Editing an antibody against a Pseudoalteromonas phosphate-binding protein

The target, a phosphate ABC transporter substrate-binding protein from Pseudoalteromonas: MKIFKAIFFLTVLSSIVTTTSSAALSVVVNKNNTSELSEAQVKNIFMGKLGQFTDGTEAVPVLFEAGKGARTAFDDTVLQRNTSQVDAVWSKLIFTGRRSPPLQAKDASEVLKEISSNPKAIGYLESGDVTDSVRVLATF

The starting antibody Fv: VH: QVQLVQSGAEVKKPGASVKVSCKASGYTFTDATIHWVRQAPGQGLEWMGRIDPEDGDTKYAPRLQDRVTMTRDTSTSTVYMELSSLRSEDTAVYYCARFFFMSLDYWGQGTTVTVSS VL: DVVMTQSPLSLPVTLGQPASISCKSSQSLKHSNGWMFLNWFQQRPGQSPRRLIYEVSKRDSGVPDRFSGSGSGTDFTLKISRVEAEDVGVYYCMQALQELVTFGQGTRLEIK

Predicted complex (target, then binder):
């Protein structure tokens, strides 16, 4: 196993090995959604600053409920905000009519169900919870 | 901890104005809107309006629109509600409340305003 | 305007018995994304309102599990499985659709 750190030969394996220190987070979309988004665009969608994919179709974010699933990890590491700050941003955007409410999920299976059935949905999971029912758009 | 602390009780005559303050603490003041709700004696809750502290944007209940003004001071994390041309029907407890995820999650202690001739 | 109608307006209950409060809205509270913005508040005598339930069925922090919310569309219910003396007060439903917040008339719960 240690010999597979891929120090010299495998750029792909070295990326894989270097990310095993903590659970990685995968941003997922419907398999029929072929959009590509930059890291900044992903963050902007989940902070309500961007409401659409690159083709102009609506992006519907799927958040875990506070304290559930990958919520705290995603907010802290990807959005660089605590969950109360993220929720305050969304509350204001929703109430002023600037964004539709994000969808809420209690666990990874609800995220997978929503993403696989909704072409507009964009969500996230711990990478170990990803199945082939969804497409991984980005990994953090 | 989130707190909303309101100014003290007021006694006013008909035709006067009243200005109630609500000081917020325990969160980033500009990240959430503040709503005002009043309750006449023995009556239910009546929404009056809200203010967005970030830009001062307001929305008022249509029944009160002509008489209510809401302002904020970001340097003191304080919102104000002013009700003019007071009538006896304006006798109520006035509450401020923080809006969070389409709900009013923290409420001030209330300010009693009595309008009597 | 979304009108919120509660029933009953007065609810005398024997200690330890269940209680149920209905809230009906004049319009569906279901947002296009499936989210519903129906809230329940408790106001004990002499106190500010306290949030009990948000998003139809989610209990706020510190709310006992004897309180439950349910419903969909226009019809919503708050249930107390076993009423305790501390539950005396007035209960309000509230909606926050499209920036215009409205409350139900309130239901006064009393121990008989």
């Amino acid at each position: 196993m240690k010999i597979f750190k891929a120090i010299f030969f495998l750029t792909v394996l070295s990326s894989i090995v270097t990310t095993t220190s903590s659970a990685a987070l995968s941003v997922v979309v419907n398999k029929n959604n072929t959009s590509e988004l930059s890291e900044a665009q992903v963050k902007n969608i989940f902070m309500g600053k961007l409401g659409q994919f690159t083709d102009g179709t609506e992006a519907v974010p799927v958040l875990f409920e506070a304290g559930k699933g990958a919520r705290t990890a995603f907010d802290d590491t990807v959005l660089q905000r605590n969950t109360s700050q993220v929720d305050a941003v969304w509350s204001k955007l929703i109430f002023t009519g600037r964004r539709s409410p994000p969808l809420q999920a209690k666990d990874a299976s609800e995220v997978l169900k929503e993403i696989s059935s909704n072409p507009k949905a964009i969500g996230y999971l711990e990478s170990g919870d990803v199945t082939d029912s969804v497409r991984v758009l980005a990994t953090f | 901890q989130v707190q909303l602390v309101q100014s003290g009780a007021e006694v006013k005559k008909p035709g006067a104005s009243v200005k109630v303050s609500c000081k917020a603490s325990g969160y980033t003041f500009t990240d959430a809107t503040i709503h005002w709700v009043r309750q006449a004696p023995g009556q239910g809750l009546e929404w009056m309006g809200r203010i967005d502290p970030e830009d001062g944007d307001t929305k008022y209940a249509p029944r009160l629109q002509d008489r209510v003004t809401m302002t904020r001071d970001t340097s003191t994390s304080t919102v104000y509600m002013e009700l003019s041309s007071l009538r006896s029907e304006d006798t109520a407890v006035y509450y401020c409340a923080r809006f969070f995820f389409m709900s009013l999650d923290y409420w001030g202690q209330g300010t009693t305003v009595t309008v009597s001739s | 305007d979304v009108v919120m109608t509660q029933s009953p307006l007065s609810l005398p209950v024997t200690l330890g018995q269940p209680a149920s409060i209905s809230c009906k809205s004049s319009q569906s509270l279901k947002h296009s994304n499936g989210w519903m913005f129906l809230n329940w508040f408790q106001q004990r005598p002499g106190q500010s309102p306290r949030r009990l339930i948000y998003e139809v069925s989610k209990r706020d922090s510190g709310v006992p599990d004897r309180f439950s919310g349910s419903g969909s569309g226009t019809d919503f219910t708050l249930k107390i499985s076993r009423v305790e003396a501390e539950d005396v007060g007035v209960y309000y439903c509230m909606q926050a659709l499209q920036e215009l917040v409205t409350f139900g008339q309130g239901t006064r719960l009393e121990i008989k």

The target site combines helical residues between Ser84 and Thr96, a loop and strand from Ser100 to Gln104, and Glu65. HC and LC mark the antibody's heavy and light chains, each numbered sequentially. All structures and binding effects here, however plausible, are computed rather than measured. Each mutant is made from and compared with the working design, the best so far. Initially that is the starting antibody, which has no reliable placement on the target.

Is the predicted effect of HC E54Y with LC E99F on affinity positive, negative, or null?

Result: About null. With these two acidic residues made aromatic, the antibody still has no clear position. Neither edit is kept.

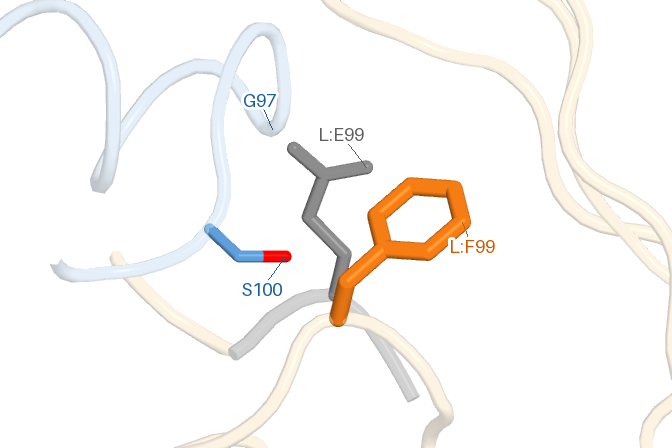
LC E99F near target Gly97 and Ser100, with the old side chain overlaid in gray, the new one orange and target residues blue. Dashes in these pictures mark polar contacts in a single prediction; the text counts only contacts that most of the models share.

Does HC D52M with LC W35L/A96D favour predicted binding or disfavour it?

Result: Disfavours it. Neither design docks convincingly, so contacts cannot explain the decline.

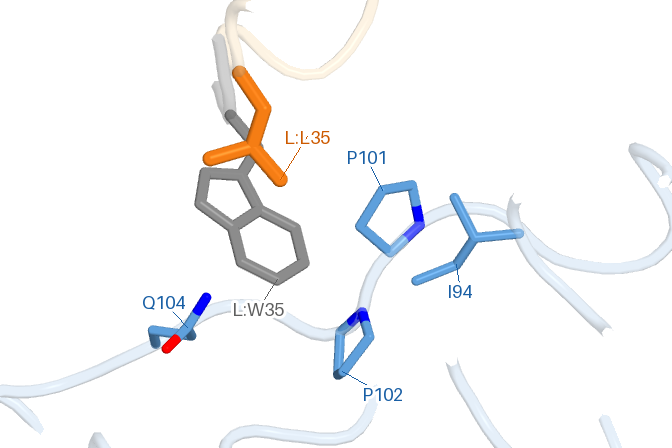
LC W35L with target Ile94, Pro101, Pro102 and Gln104.

Weaker or stronger in prediction: the binder with HC T33Q and LC H31F/K58S?

Result: Weaker. Placement stays uncertain, leaving the cause unknown. The starting antibody remains the working design.

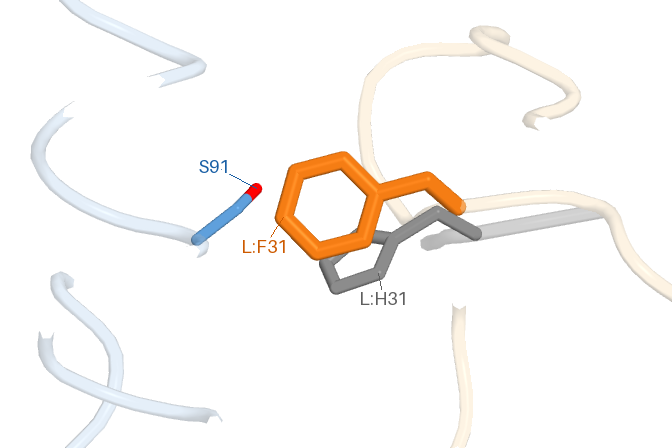
LC H31F with target Ser91.

Is the computed effect of LC A96V positive, negative, or null?

Result: Strongly positive. The antibody now takes a defined position, with LC Val96 in CDR-L3 against target Phe95. Valine's two extra methyl groups probably supply hydrophobic contact that alanine is too short to make. This becomes the working design.

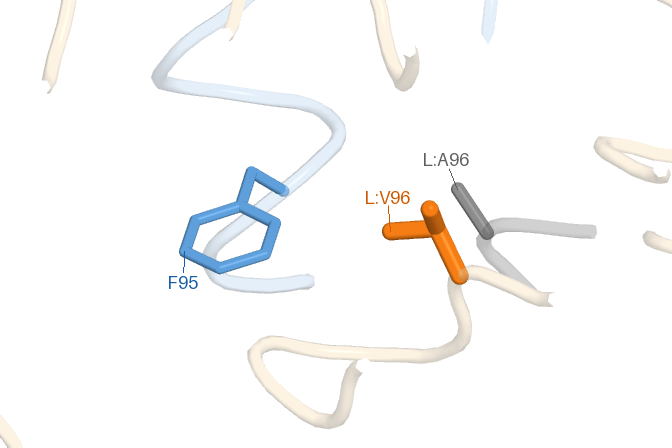
LC A96V with target Phe95.

Does HC F99W with LC E99D favour modelled binding or disfavour it?

Result: Disfavours it. Both new residues keep their predecessors' contacts around target Phe95, but others change. Despite some new packing, HC Phe101 loses its packing against target Ser91, HC Met102 leaves Phe95, and LC Trp35 loses its hydrogen bond to the target's Pro102 backbone. The bulkier tryptophan may disturb CDR-H3, though either edit could be responsible. Both are dropped.

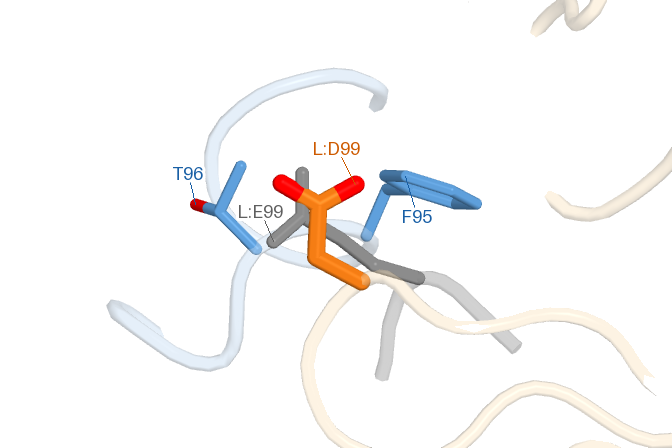
LC E99D with target Phe95 and Thr96.

Weaker or stronger, as computed: the binder with HC D31S and LC K58H/E99D?

Result: Weaker. The antibody shifts. LC Asp99 meets target Arg98, giving up the packing against Phe95 and Thr96 and the backbone hydrogen bond to Phe95. HC Ser31 and Phe100 lose target Ala88, HC Phe101 loses packing against Trp90 and Ser91, and LC His58 finds no steady partner. Lost contact with the helix may explain the decline, and the edits are discarded.

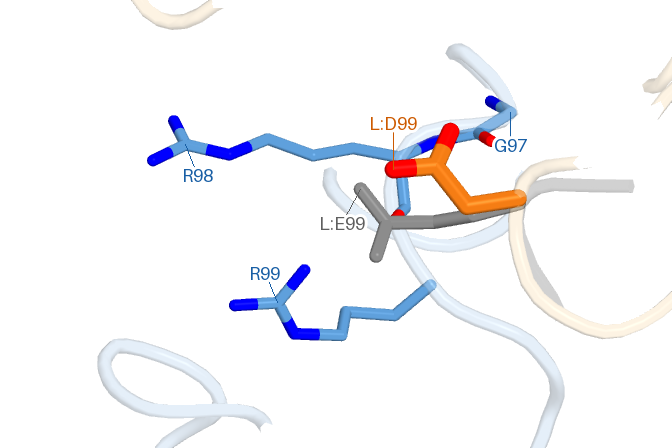
LC E99D with target Gly97, Arg98 and Arg99.

Is the expected effect of LC W35Y on affinity positive, negative, or null?

Result: Strongly negative. LC Trp35, in CDR-L1, lies against target Pro101 and Gln104 and hydrogen-bonds to the Pro102 backbone. With tyrosine, no dependable placement remains. An aromatic ring alone seems insufficient, and the side chain's reach and hydrogen-bond geometry probably matter. The working design is unchanged.

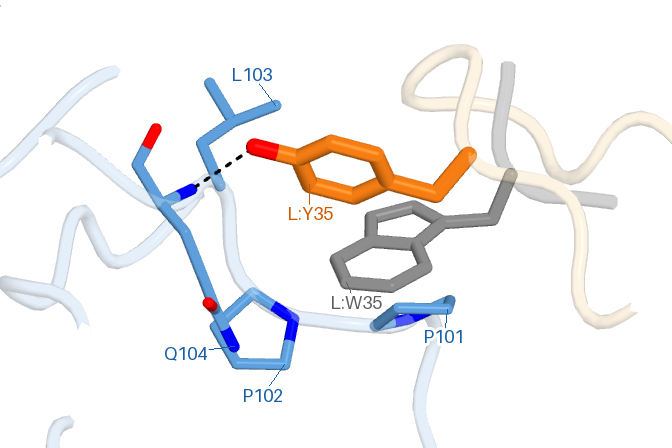
LC W35Y with target Pro101 through Gln104.

Does HC D31E/F99L with LC E99Q favour predicted binding or disfavour it?

Result: Favours it. HC Leu99 keeps the contact with target Phe95, so a ring is not required here. HC Glu31 only grazes the helix, where aspartate rested against Ala88. LC Gln99 still meets target Phe95 and Thr96 but loses the backbone hydrogen bond, while LC Asn33 gains contact with target Leu103. These mixed changes single out no cause. All three edits enter the working design.

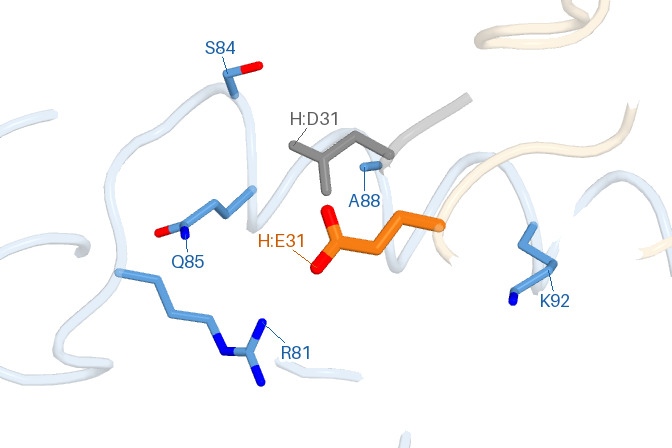
HC D31E with target Gln85, Ala88 and Lys92.

Weaker or stronger, as modelled: the binder with HC R50N/D52K?

Result: Much weaker. In the working design's CDR-H2, HC Arg50 rests against target Phe95 and HC Asp52 forms a salt bridge with target Lys92. The mutant cannot be placed reliably and is set aside. Lysine facing lysine plausibly causes repulsion, although losing arginine may also count.

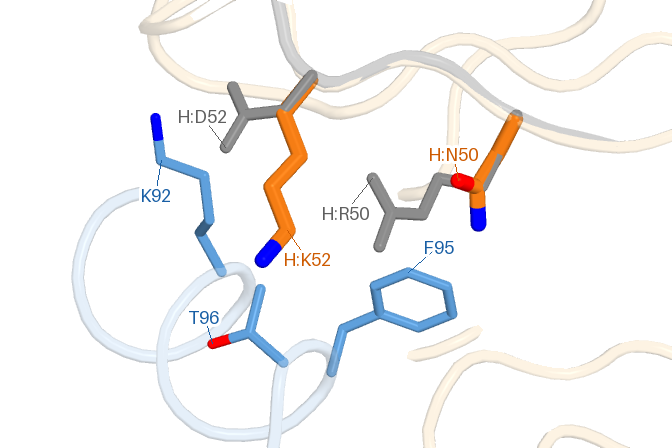
HC R50N/D52K with target Lys92, Phe95 and Thr96.

Is the predicted effect of HC R50K/D52K/F101Y positive, negative, or null?

Result: Strongly negative. Keeping a positive charge at HC position 50 does not preserve docking in this combination. The charge reversal opposite target Lys92 is again a suspect, but the added hydroxyl at HC position 101, which lay along the helix, could contribute. Nothing carries forward.

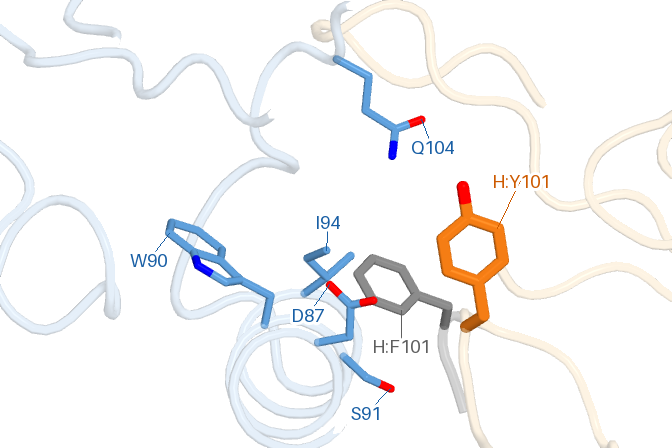
HC F101Y with target Asp87, Trp90, Ser91 and Ile94.

Does HC E54W favour computed binding or disfavour it?

Result: Disfavours it greatly. HC Glu54 makes another salt bridge with target Lys92, and this single edit leaves the antibody without a clear position. Lost charge, added bulk or both are the likely cause. Glutamate stays.

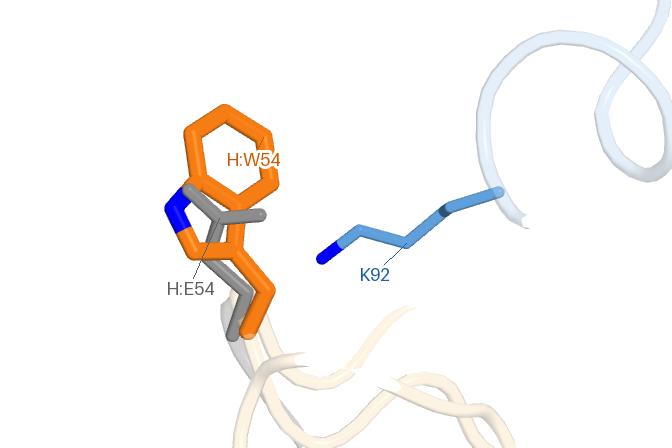
HC E54W with target Lys92.

Weaker or stronger in prediction: the binder with HC F101N and LC V56A/V96A?

Result: Much weaker. The antibody sits differently. HC Asn101 trades phenylalanine's broad helix contact for a backbone hydrogen bond with target Phe95, and LC Ala96 no longer reaches that residue. LC position 56 has no steady contact either way. Lost hydrophobic packing probably explains the fall, and the mutant is dropped.

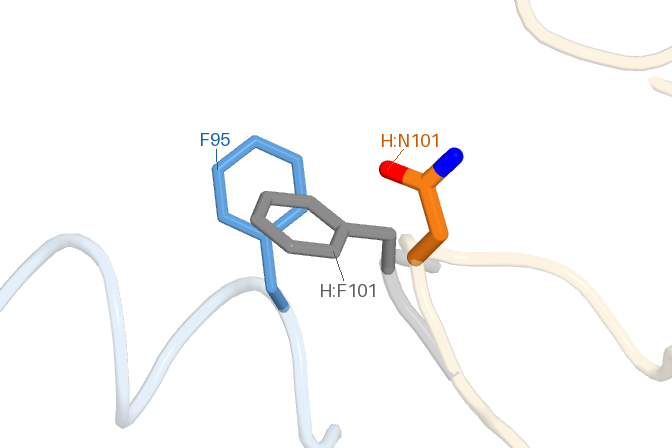
HC F101N with target Phe95.

Is the modelled effect of HC F101Y with LC N33S positive, negative, or null?

Result: Strongly negative. HC Tyr101 gains a hydrogen bond to target Asp87 but stops packing against Trp90, Ser91 and Ile94. LC Ser33 touches target Pro101 but lacks asparagine's bond to its backbone and contact with Leu103. New polar contacts elsewhere, including a salt bridge from HC Asp55 to target Arg98, apparently cannot compensate. Neither edit can be blamed alone, and neither is kept.

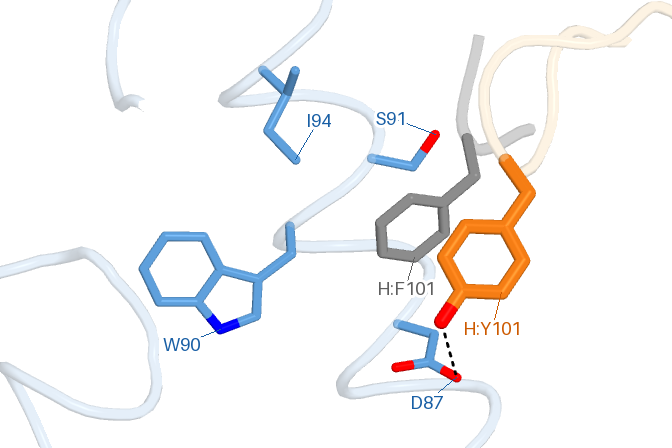
HC F101Y with target Asp87, Trp90, Ser91 and Ile94.

Does LC W35R/Q99E favour predicted binding or disfavour it?

Result: Favours it. LC Arg35 preserves tryptophan's packing against target Pro101 and Gln104 and its bond to the Pro102 backbone, and adds a hydrogen bond to Gln104. Long, flexible arginine may place donors where tyrosine could not. LC Glu99, the starting residue restored, packs as glutamine did, while LC Phe37 loses target Ile94. The new bond is a plausible benefit, but the edits are not tested separately. Both are kept.

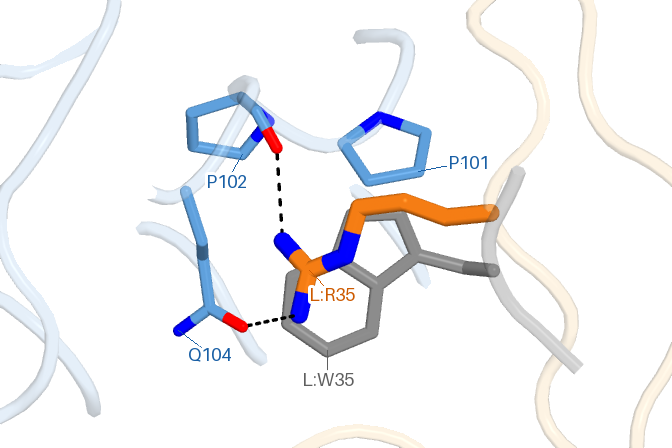
LC W35R with target Pro101, Pro102 and Gln104.

The best design overall carries HC D31E/F99L and LC W35R/A96V: VH: QVQLVQSGAEVKKPGASVKVSCKASGYTFTEATIHWVRQAPGQGLEWMGRIDPEDGDTKYAPRLQDRVTMTRDTSTSTVYMELSSLRSEDTAVYYCARLFFMSLDYWGQGTTVTVSS VL: DVVMTQSPLSLPVTLGQPASISCKSSQSLKHSNGRMFLNWFQQRPGQSPRRLIYEVSKRDSGVPDRFSGSGSGTDFTLKISRVEAEDVGVYYCMQVLQELVTFGQGTRLEIK

It is predicted to bind far better than the start, with moderate confidence in its interface.

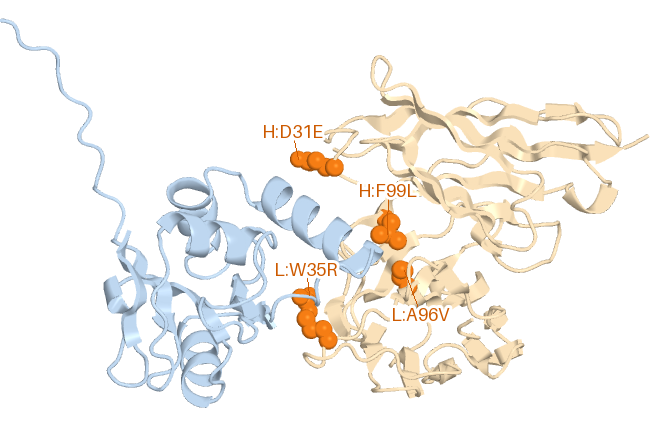
The final complex, with the target pale blue, the antibody pale orange and side chains that differ from the start as orange spheres.

For this target, the predictions favour hydrophobic packing around its Phe95. LC Val96 has the clearest support, joined by HC His35, Arg50, Leu99 and Met102, with glutamate or glutamine at LC position 99. Along the helix, they favour the nonpolar rings of HC Phe100 and Phe101, and acidic HC Asp52 and Glu54 facing target Lys92. Target Pro101 through Gln104 suits side chains that both pack and hydrogen-bond to its backbone, such as LC Asn33 and Arg35 or Trp35.

The predictions argue against tyrosine at LC position 35 and tryptophan at HC position 54. With less certainty, because the edits come in groups, they also discourage lysine at HC position 52, polar replacements for HC Phe101, and aspartate at LC position 99.